The starting design was an antibody Fv set against an NfeD-like C-terminal domain-containing protein from unclassified Cyanobacteriota, possibly one domain of a longer chain.

Target: MMMLLPKTNSLDYAIVDKPIALHQPGRIKYQGTYWKAALADPSCERIEVGESVRVVDRQGITLLVTPVSFESV

Starting design: VH: QVQLVQSGAEVKKPGASVKVSCKVSGYTDTLYYVHWVRQAPGKGLEWMGGFVINIDFAIYAQKFQGRVTMTEDTSTDTAYMELSSLRSEDTAVYYCATALPAAIRKALLDPWGQGTLVTVSS VL: QSVVTQPPSVSAAPGQKVTISCSGSSSNIGRYGVSWYQQLPGTAPKLLIYDNNKRPSGIPDRFSGSKSGTSATLGITGLQTGDEADYYCGTRDSSSSSIVFGGGTKLTVL

A model of the two together, with the target as the first chain:
Amino acid sequence: MMMLLPKTNSLDYAIVDKPIALHQPGRIKYQGTYWKAALADPSCERIEVGESVRVVDRQGITLLVTPVSFESV
Amino acid sequence: QVQLVQSGAEVKKPGASVKVSCKVSGYTDTLYYVHWVRQAPGKGLEWMGGFVINIDFAIYAQKFQGRVTMTEDTSTDTAYMELSSLRSEDTAVYYCATALPAAIRKALLDPWGQGTLVTVSS
Amino acid sequence: QSVVTQPPSVSAAPGQKVTISCSGSSSNIGRYGVSWYQQLPGTAPKLLIYDNNKRPSGIPDRFSGSKSGTSATLGITGLQTGDEADYYCGTRDSSSSSIVFGGGTKLTVL
Repeated sequence: MMMLLPKTNSLDYAIVDKPIALHQPGRIKYQGTYWKAALADPSCERIEVGESVRVVDRQGITLLVTPVSFESV
Repeated sequence: QVQLVQSGAEVKKPGASVKVSCKVSGYTDTLYYVHWVRQAPGKGLEWMGGFVINIDFAIYAQKFQGRVTMTEDTSTDTAYMELSSLRSEDTAVYYCATALPAAIRKALLDPWGQGTLVTVSS
Repeated sequence: QSVVTQPPSVSAAPGQKVTISCSGSSSNIGRYGVSWYQQLPGTAPKLLIYDNNKRPSGIPDRFSGSKSGTSATLGITGLQTGDEADYYCGTRDSSSSSIVFGGGTKLTVL
């Protein structure tokens, strides 16, 4: 069975540098610099350092993110 | 097909540094991890850290924090791992391996380079 | 000591079945997917199983994986002498933000 991976696009993709939790903004490396980041979806509990996120919106200087899930087919 | 080709074996004296290269070819994504894993003779696999190509982001295992630096040369699709202040206990085969960033939650490392033997002796 | 443990060795006769265990905790195997690697003598590790129970293309179905709670298991049926190798489990550990490997299991086919 061939492994199907999600397509990665550097424009939308970031790596967590400081954990992000509900009501606890963290930090991401995104497009060459660091940004404050918060969960876009309150059902997501926590994203740890080194995990990948997609930037989905922005509120002021804070980026809103969702986790990127790996799925196999 | 993805291939990882590492630099050749090295012999170093204690206190020196070593810089191992890992040339990645055939990868179709613009964003991926290069992980570095070492294996002392007769011992198991030990993760040293990971570097995300094109984001210039590294995460290091606590044991190596302060002694290891992971970098890239994007013009040659080459990742580097440099380990400083070498001791005899650093004698090992050093492997690079790739993963998509979304696969880090699964510790999925595929493929692997051929390994680089680094021997530290006086 | 590894945060994830494996038996140091297992053995069985050609044609038999073996299992190799990988024991961890809620911060690693209990949270993240488990991969298994085969390392033949003198070679780099090779991925056998990912995400607990999935085989990459080219891995025969006599290799299988499973996970229950904080433990994972690699199964190998129809043992061949070419299966003599070291086998490692790997996973992510949230408490250290690291990838961690078990200590490895040497399989001998007698």

Every structure and binding effect described here was computed, and none was measured. Residues are numbered sequentially along each chain rather than by an antibody scheme.

CDR-H2 lay across the target's strands, with VH V52, I55 and F57 around target I15 and the backbones of VH I55 and D56 hydrogen bonded to target K29. In CDR-H1, VH L31 rested against target S10 and Y13, and VH Y33 hydrogen bonded to the backbone of target G50. CDR-H3 reached target V68 and F70. VH R105, VL Y32 and VL R92 converged on target E51, while VL R31 paired with target E48.

## VH Y33→R

With VH Y33→R, the binder was predicted to underperform the running best, still the starting design, by a wide margin. The tyrosine had bonded to the backbone of target G50, whereas the arginine mutant could not be placed reliably. Arginine can donate hydrogen bonds too, but a flexible, charged chain may be a poor substitute for a rigid ring.

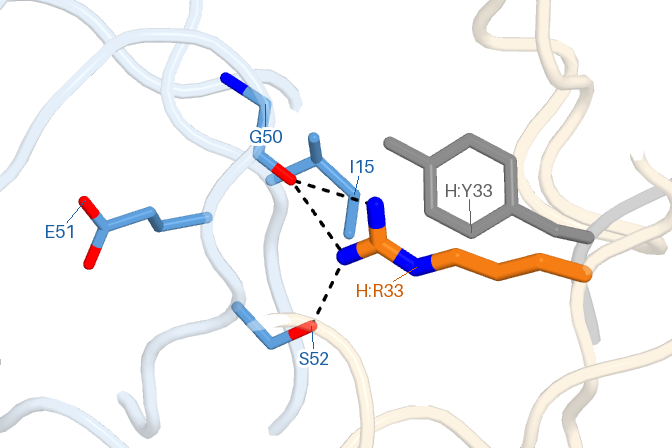
VH Y33→R near target I15, G50, E51 and S52, with the old side chain gray, the new one orange and target residues blue. The close-ups each come from a single predicted structure, whose polar contacts are dashed; only those that persist from model to model count as bonds in the text.

## VH L100→R

Once VH L100→R was introduced, predicted binding became neither tighter nor weaker. This CDR-H3 leucine had grazed target T8, and arginine grazed target F70 instead. VH Y33 gained hydrogen bonds to target S52, while VH F57 traded target V16 and G50 for K29. These shifts brought no net benefit, and leucine stayed.

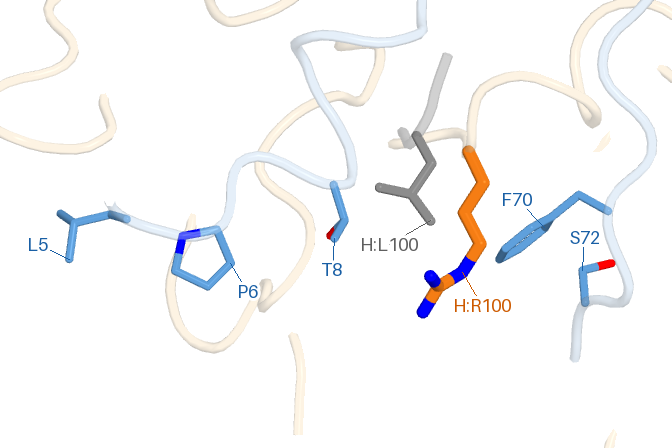
VH L100→R with target L5, P6, T8, F70 and S72.

## VL R92→K

The computed call for VL R92→K was a loss. In CDR-L3, arginine had both formed a salt bridge with target E51 and bonded to the backbone of target V49; lysine gave no dependable binding geometry. The charge was conserved, which suggests that arginine's broad guanidinium group mattered for serving two partners at once.

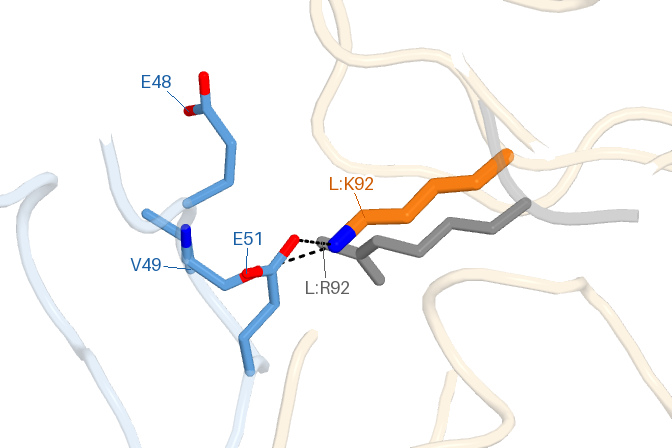
VL R92→K with target E48, V49 and E51.

## VH D56→R

The VH D56→R mutant was predicted to perform like the running best and was not kept. The backbone hydrogen bond to target K29 gave way to a glancing contact, and VH L100 settled against target F70. Tolerance of a charge reversal implies that the aspartate's acid group contributed little.

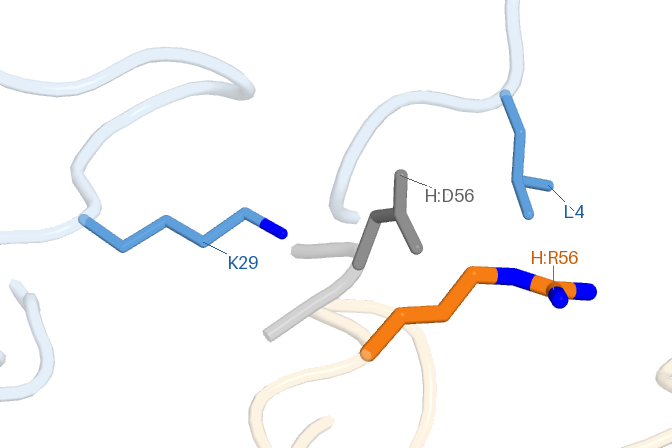
VH D56→R with target L4 and K29.

## VH Y33→V

VH Y33→V made the binder much weaker in the prediction, and left its placement uncertain. Valine is short and has no hydroxyl, so it could not reproduce the tyrosine's bond to target G50. Hydrophobicity alone apparently did not suffice.

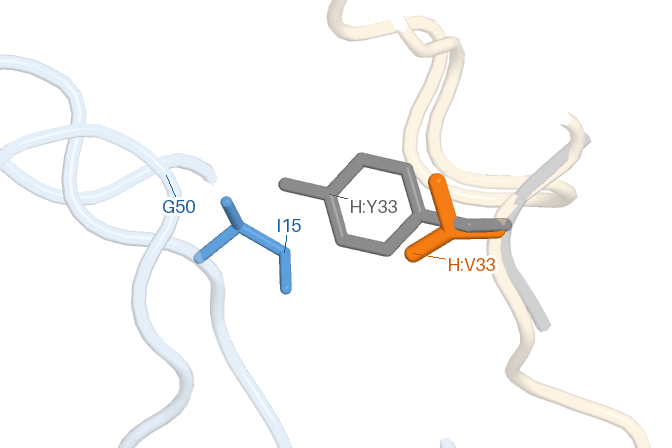
VH Y33→V laid onto the earlier design's pose, with target I15 and G50.

## VL S57→N

For VL S57→N, the modelled verdict was no change. This CDR-L2 serine had no lasting contact with the target, and asparagine only brushed target M1. VH K106 lost its hydrogen bond to the backbone of target F70 without evident cost, suggesting that bond was dispensable. Serine was retained.

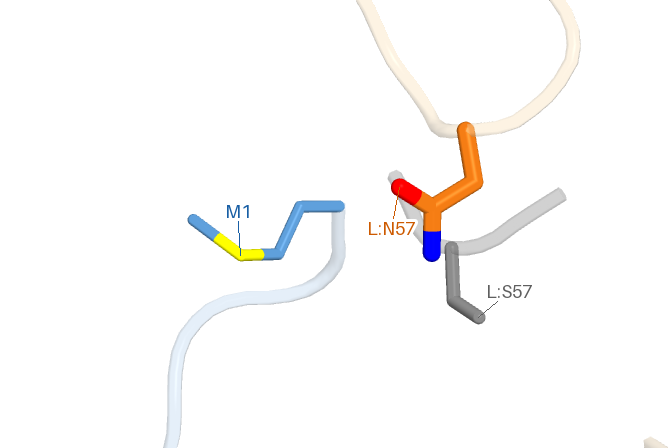
VL S57→N with target M1.

## VH L31→K

With VH L31→K, the binder was expected to fall far short of the running best. Leucine had lain against target S10 and Y13, but the lysine mutant found no trustworthy position. A charged amine was probably costly to bury on this uncharged, partly aromatic patch.

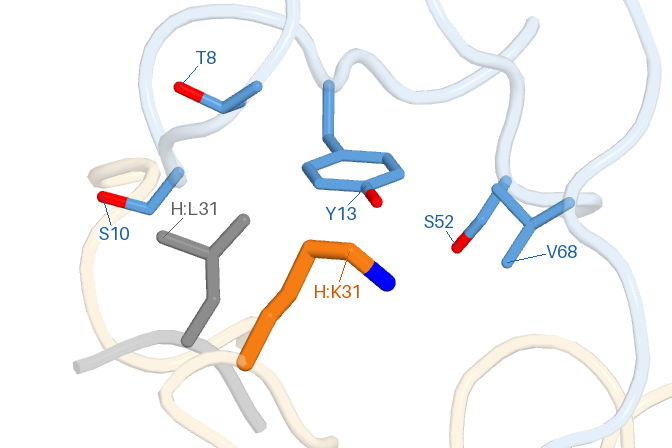
VH L31→K with target T8, S10, Y13, S52 and V68.

## VH D56→P

Introducing VH D56→P weakened predicted binding greatly, and the complex was no longer well defined. Aspartate had bonded to target K29 through its backbone. Since arginine was tolerated here even without that bond, the likelier problem was proline's ring restricting the shape of CDR-H2.

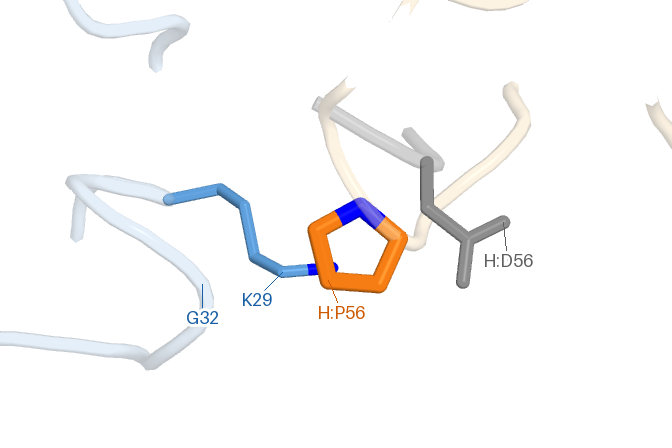
VH D56→P laid onto the earlier design's pose, with target K29 and G32.

## VH Y33→K

The computed call for VH Y33→K was a large loss. No reliable arrangement replaced the one in which tyrosine bonded to target G50. Arginine, valine and lysine all lack the aromatic ring and its hydroxyl, so the site probably needed one or both, though these mutants could not separate the two.

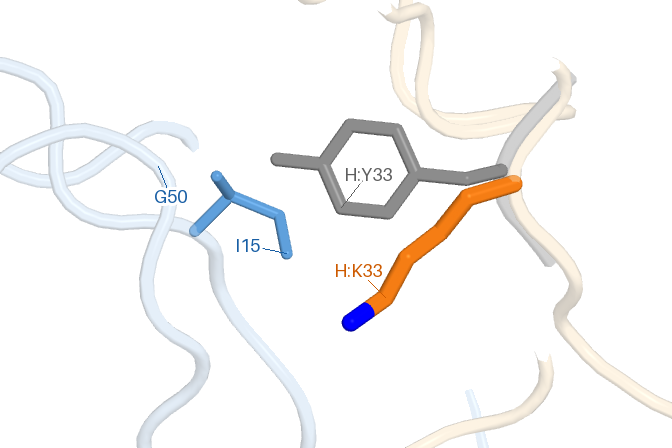
VH Y33→K laid onto the earlier design's pose, with target I15 and G50.

## VL P56→Q

The VL P56→Q mutant was predicted to match the running best. Neither residue made persistent contact with the target, so this part of CDR-L2 seemed to lie outside the interface. Proline stayed.

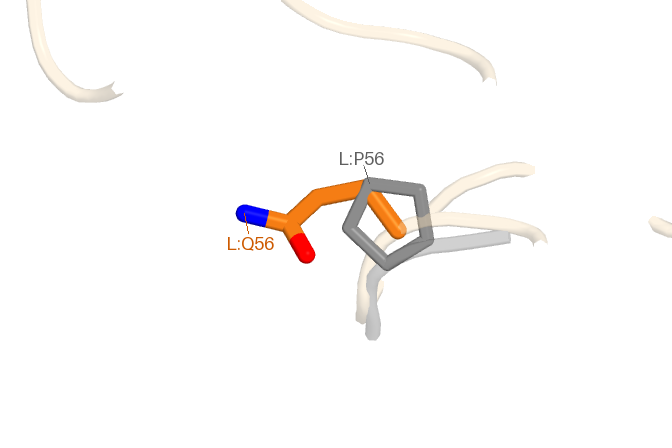
VL P56→Q, with the old binder laid onto the new pose and no target residue close enough to draw.

## VL R92→P

Once VL R92→P was in place, the modelled binder became far weaker and could not be positioned with confidence. Proline offers neither the charge for target E51 nor a donor for the backbone of target V49. It may also have distorted CDR-L3, which would fit a larger penalty than lysine's.

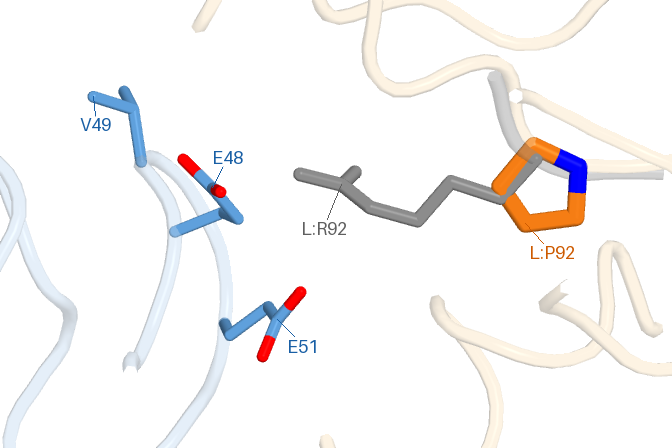
VL R92→P laid onto the earlier design's pose, with target E48, V49 and E51.

## VH D29→H

VH D29→H registered as a predicted loss. The aspartate had only skimmed target T8, yet the histidine mutant had no well-determined binding mode. So light a contact does not explain the result; an effect on the shape of CDR-H1 is one possibility.

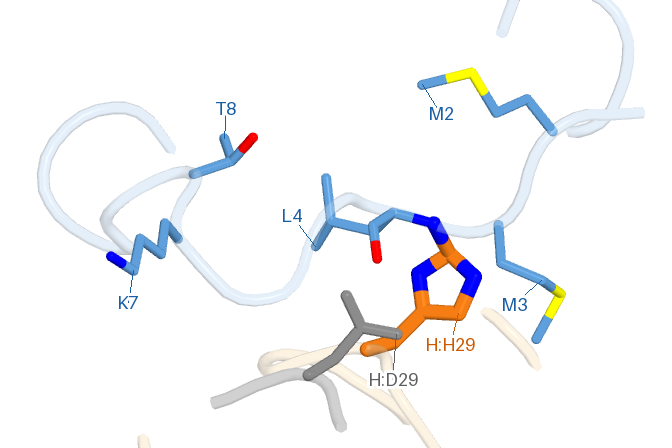
VH D29→H with target M2, M3, L4, K7 and T8.

## VH A58→P

With VH A58→P, the binder was predicted to trail the running best badly, and its docking became uncertain. Alanine had no regular target contact, but its neighbors VH F57 and I59 both did. Proline plausibly disturbed the backbone that presented them.

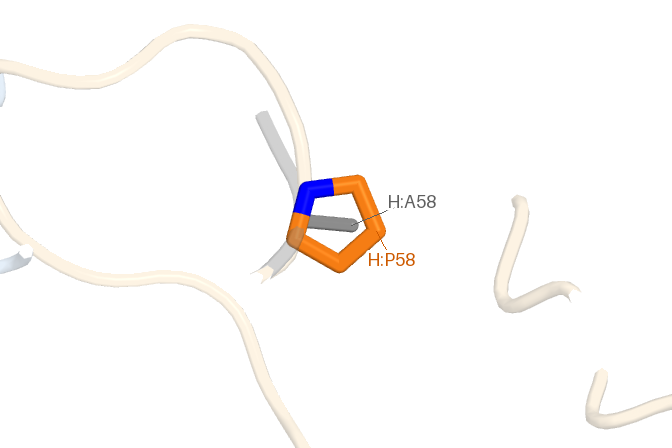
VH A58→P laid onto the earlier design's pose, with no target residue close enough to draw.

## VH K106→M

After VH K106→M, the binder was predicted to bind more tightly, and this mutant became the running best. Lysine had leaned against target F70 and hydrogen bonded to its backbone; methionine kept only the packing. A similarly long but uncharged side chain probably suited the phenyl ring better, at little cost from the missing bond.

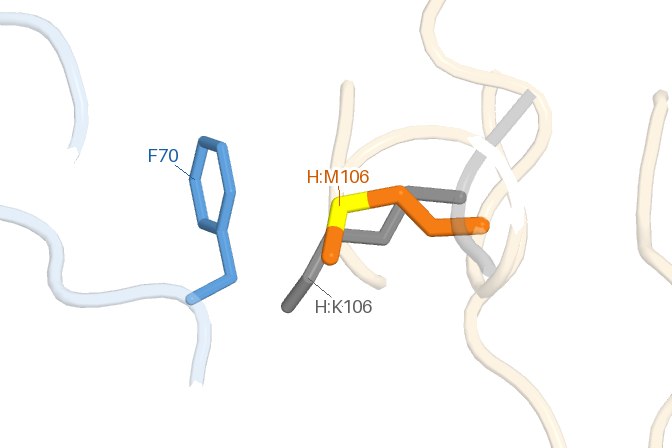
VH K106→M with target F70.

## VH P101→G

The modelled call for VH P101→G, made on the design carrying VH M106, was a loss. Proline had lightly touched target Y13 and S52, and glycine formed a backbone hydrogen bond to target S52. That new bond was not enough, perhaps because glycine loosened a CDR-H3 that proline had held in shape.

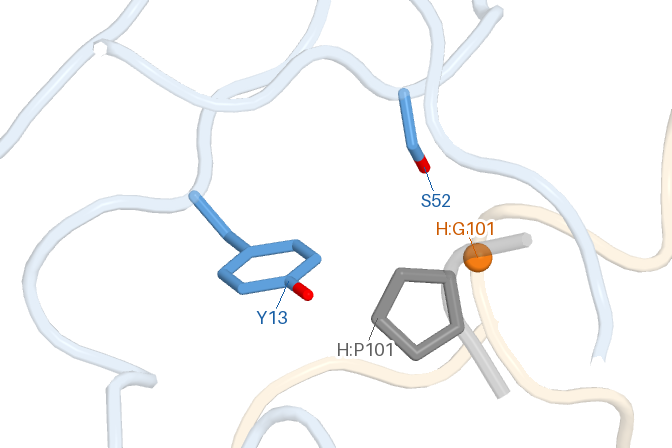
VH P101→G with target Y13 and S52.

## VH L31→F

The VH L31→F mutant was predicted to outperform the running best by a wide margin, and took its place. In the preceding design, leucine had contacted only target S10. Phenylalanine nestled against target T8 and Y13 and bonded to T8 through its own backbone. VH T30 also gained contact with target N9, and VH P101 with target Y13. Read alongside the lysine result, this suggests that the patch preferred a broad nonpolar surface.

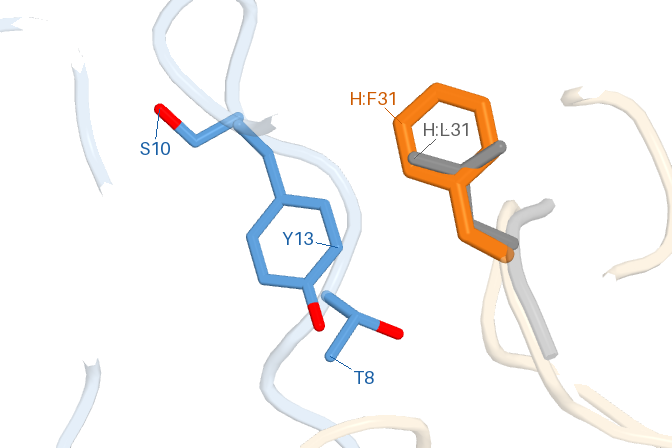
VH L31→F with target T8, S10 and Y13.

## VH I55→D

Adding VH I55→D to the design with VH F31 and M106 made predicted binding much weaker, with no convincing placement. Isoleucine had pressed against target I15 and K29 while its backbone bonded to K29. A nearby lysine might seem to invite an acid, but aspartate probably sacrificed hydrophobic packing and put a charge beside target I15.

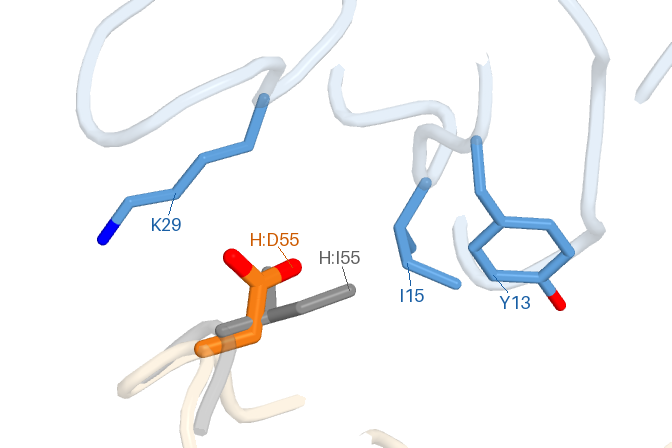
VH I55→D laid onto the earlier design's pose, with target Y13, I15 and K29.

## VH D29→T

The computed call for VH D29→T was a loss. In the running best, aspartate now hydrogen bonded to target T8, whereas threonine merely grazed target P6. Three other contacts disappeared: VH T30 with target N9, VH F31 with T8, and VH P101 with Y13. VH L100 gained contact with target F70, which did not compensate. Together with the histidine mutant, this suggests that aspartate helped seat CDR-H1.

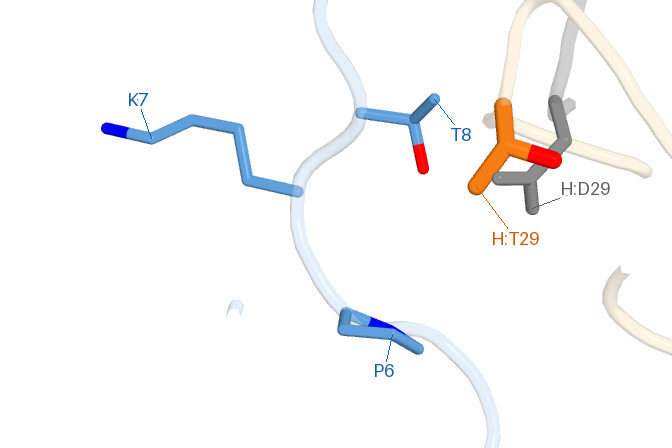
VH D29→T with target P6, K7 and T8.

## The final design and what the target wanted

The best design overall carried VH K106→M and VH L31→F. It was predicted to bind far better than the start, with a confidently modelled interface.

Final design: VH: QVQLVQSGAEVKKPGASVKVSCKVSGYTDTFYYVHWVRQAPGKGLEWMGGFVINIDFAIYAQKFQGRVTMTEDTSTDTAYMELSSLRSEDTAVYYCATALPAAIRMALLDPWGQGTLVTVSS VL: QSVVTQPPSVSAAPGQKVTISCSGSSSNIGRYGVSWYQQLPGTAPKLLIYDNNKRPSGIPDRFSGSKSGTSATLGITGLQTGDEADYYCGTRDSSSSSIVFGGGTKLTVL

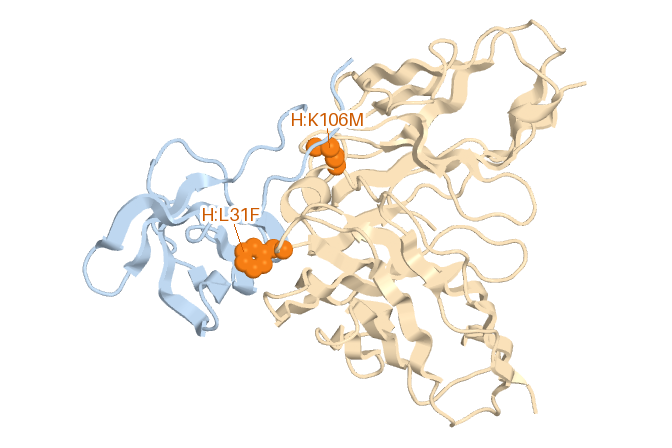
The whole final complex, with the target pale blue, the binder pale orange and side chains that differ from the start as orange spheres.

The predictions favored nonpolar side chains on three target patches: an aromatic ring at VH 31 against target T8 and Y13, isoleucine at VH 55 against target I15 and K29, and methionine at VH 106 against target F70. VH V52 and F57 also covered target I15, and VH A102, A103 and L108 and VL Y50 surrounded target F70, although these positions were never varied.

For polar contacts, the predictions favored tyrosine at VH 33 for the backbone of target G50, aspartate at VH 29 for target T8, and arginine at VL 92 for target V49 and E51. VH R105, VL Y32 and VL R31, also untested, completed the contacts to the acidic pair of target E48 and E51. Proline was preferred to glycine at VH 101, while the substitutions at VH 100, VL 56 and VL 57 made little difference.

The predictions argued against charged side chains at VH 31, 33 and 55, against giving up the ring of VH Y33 or the guanidinium of VL R92, and against proline at VH 56, VH 58 or VL 92.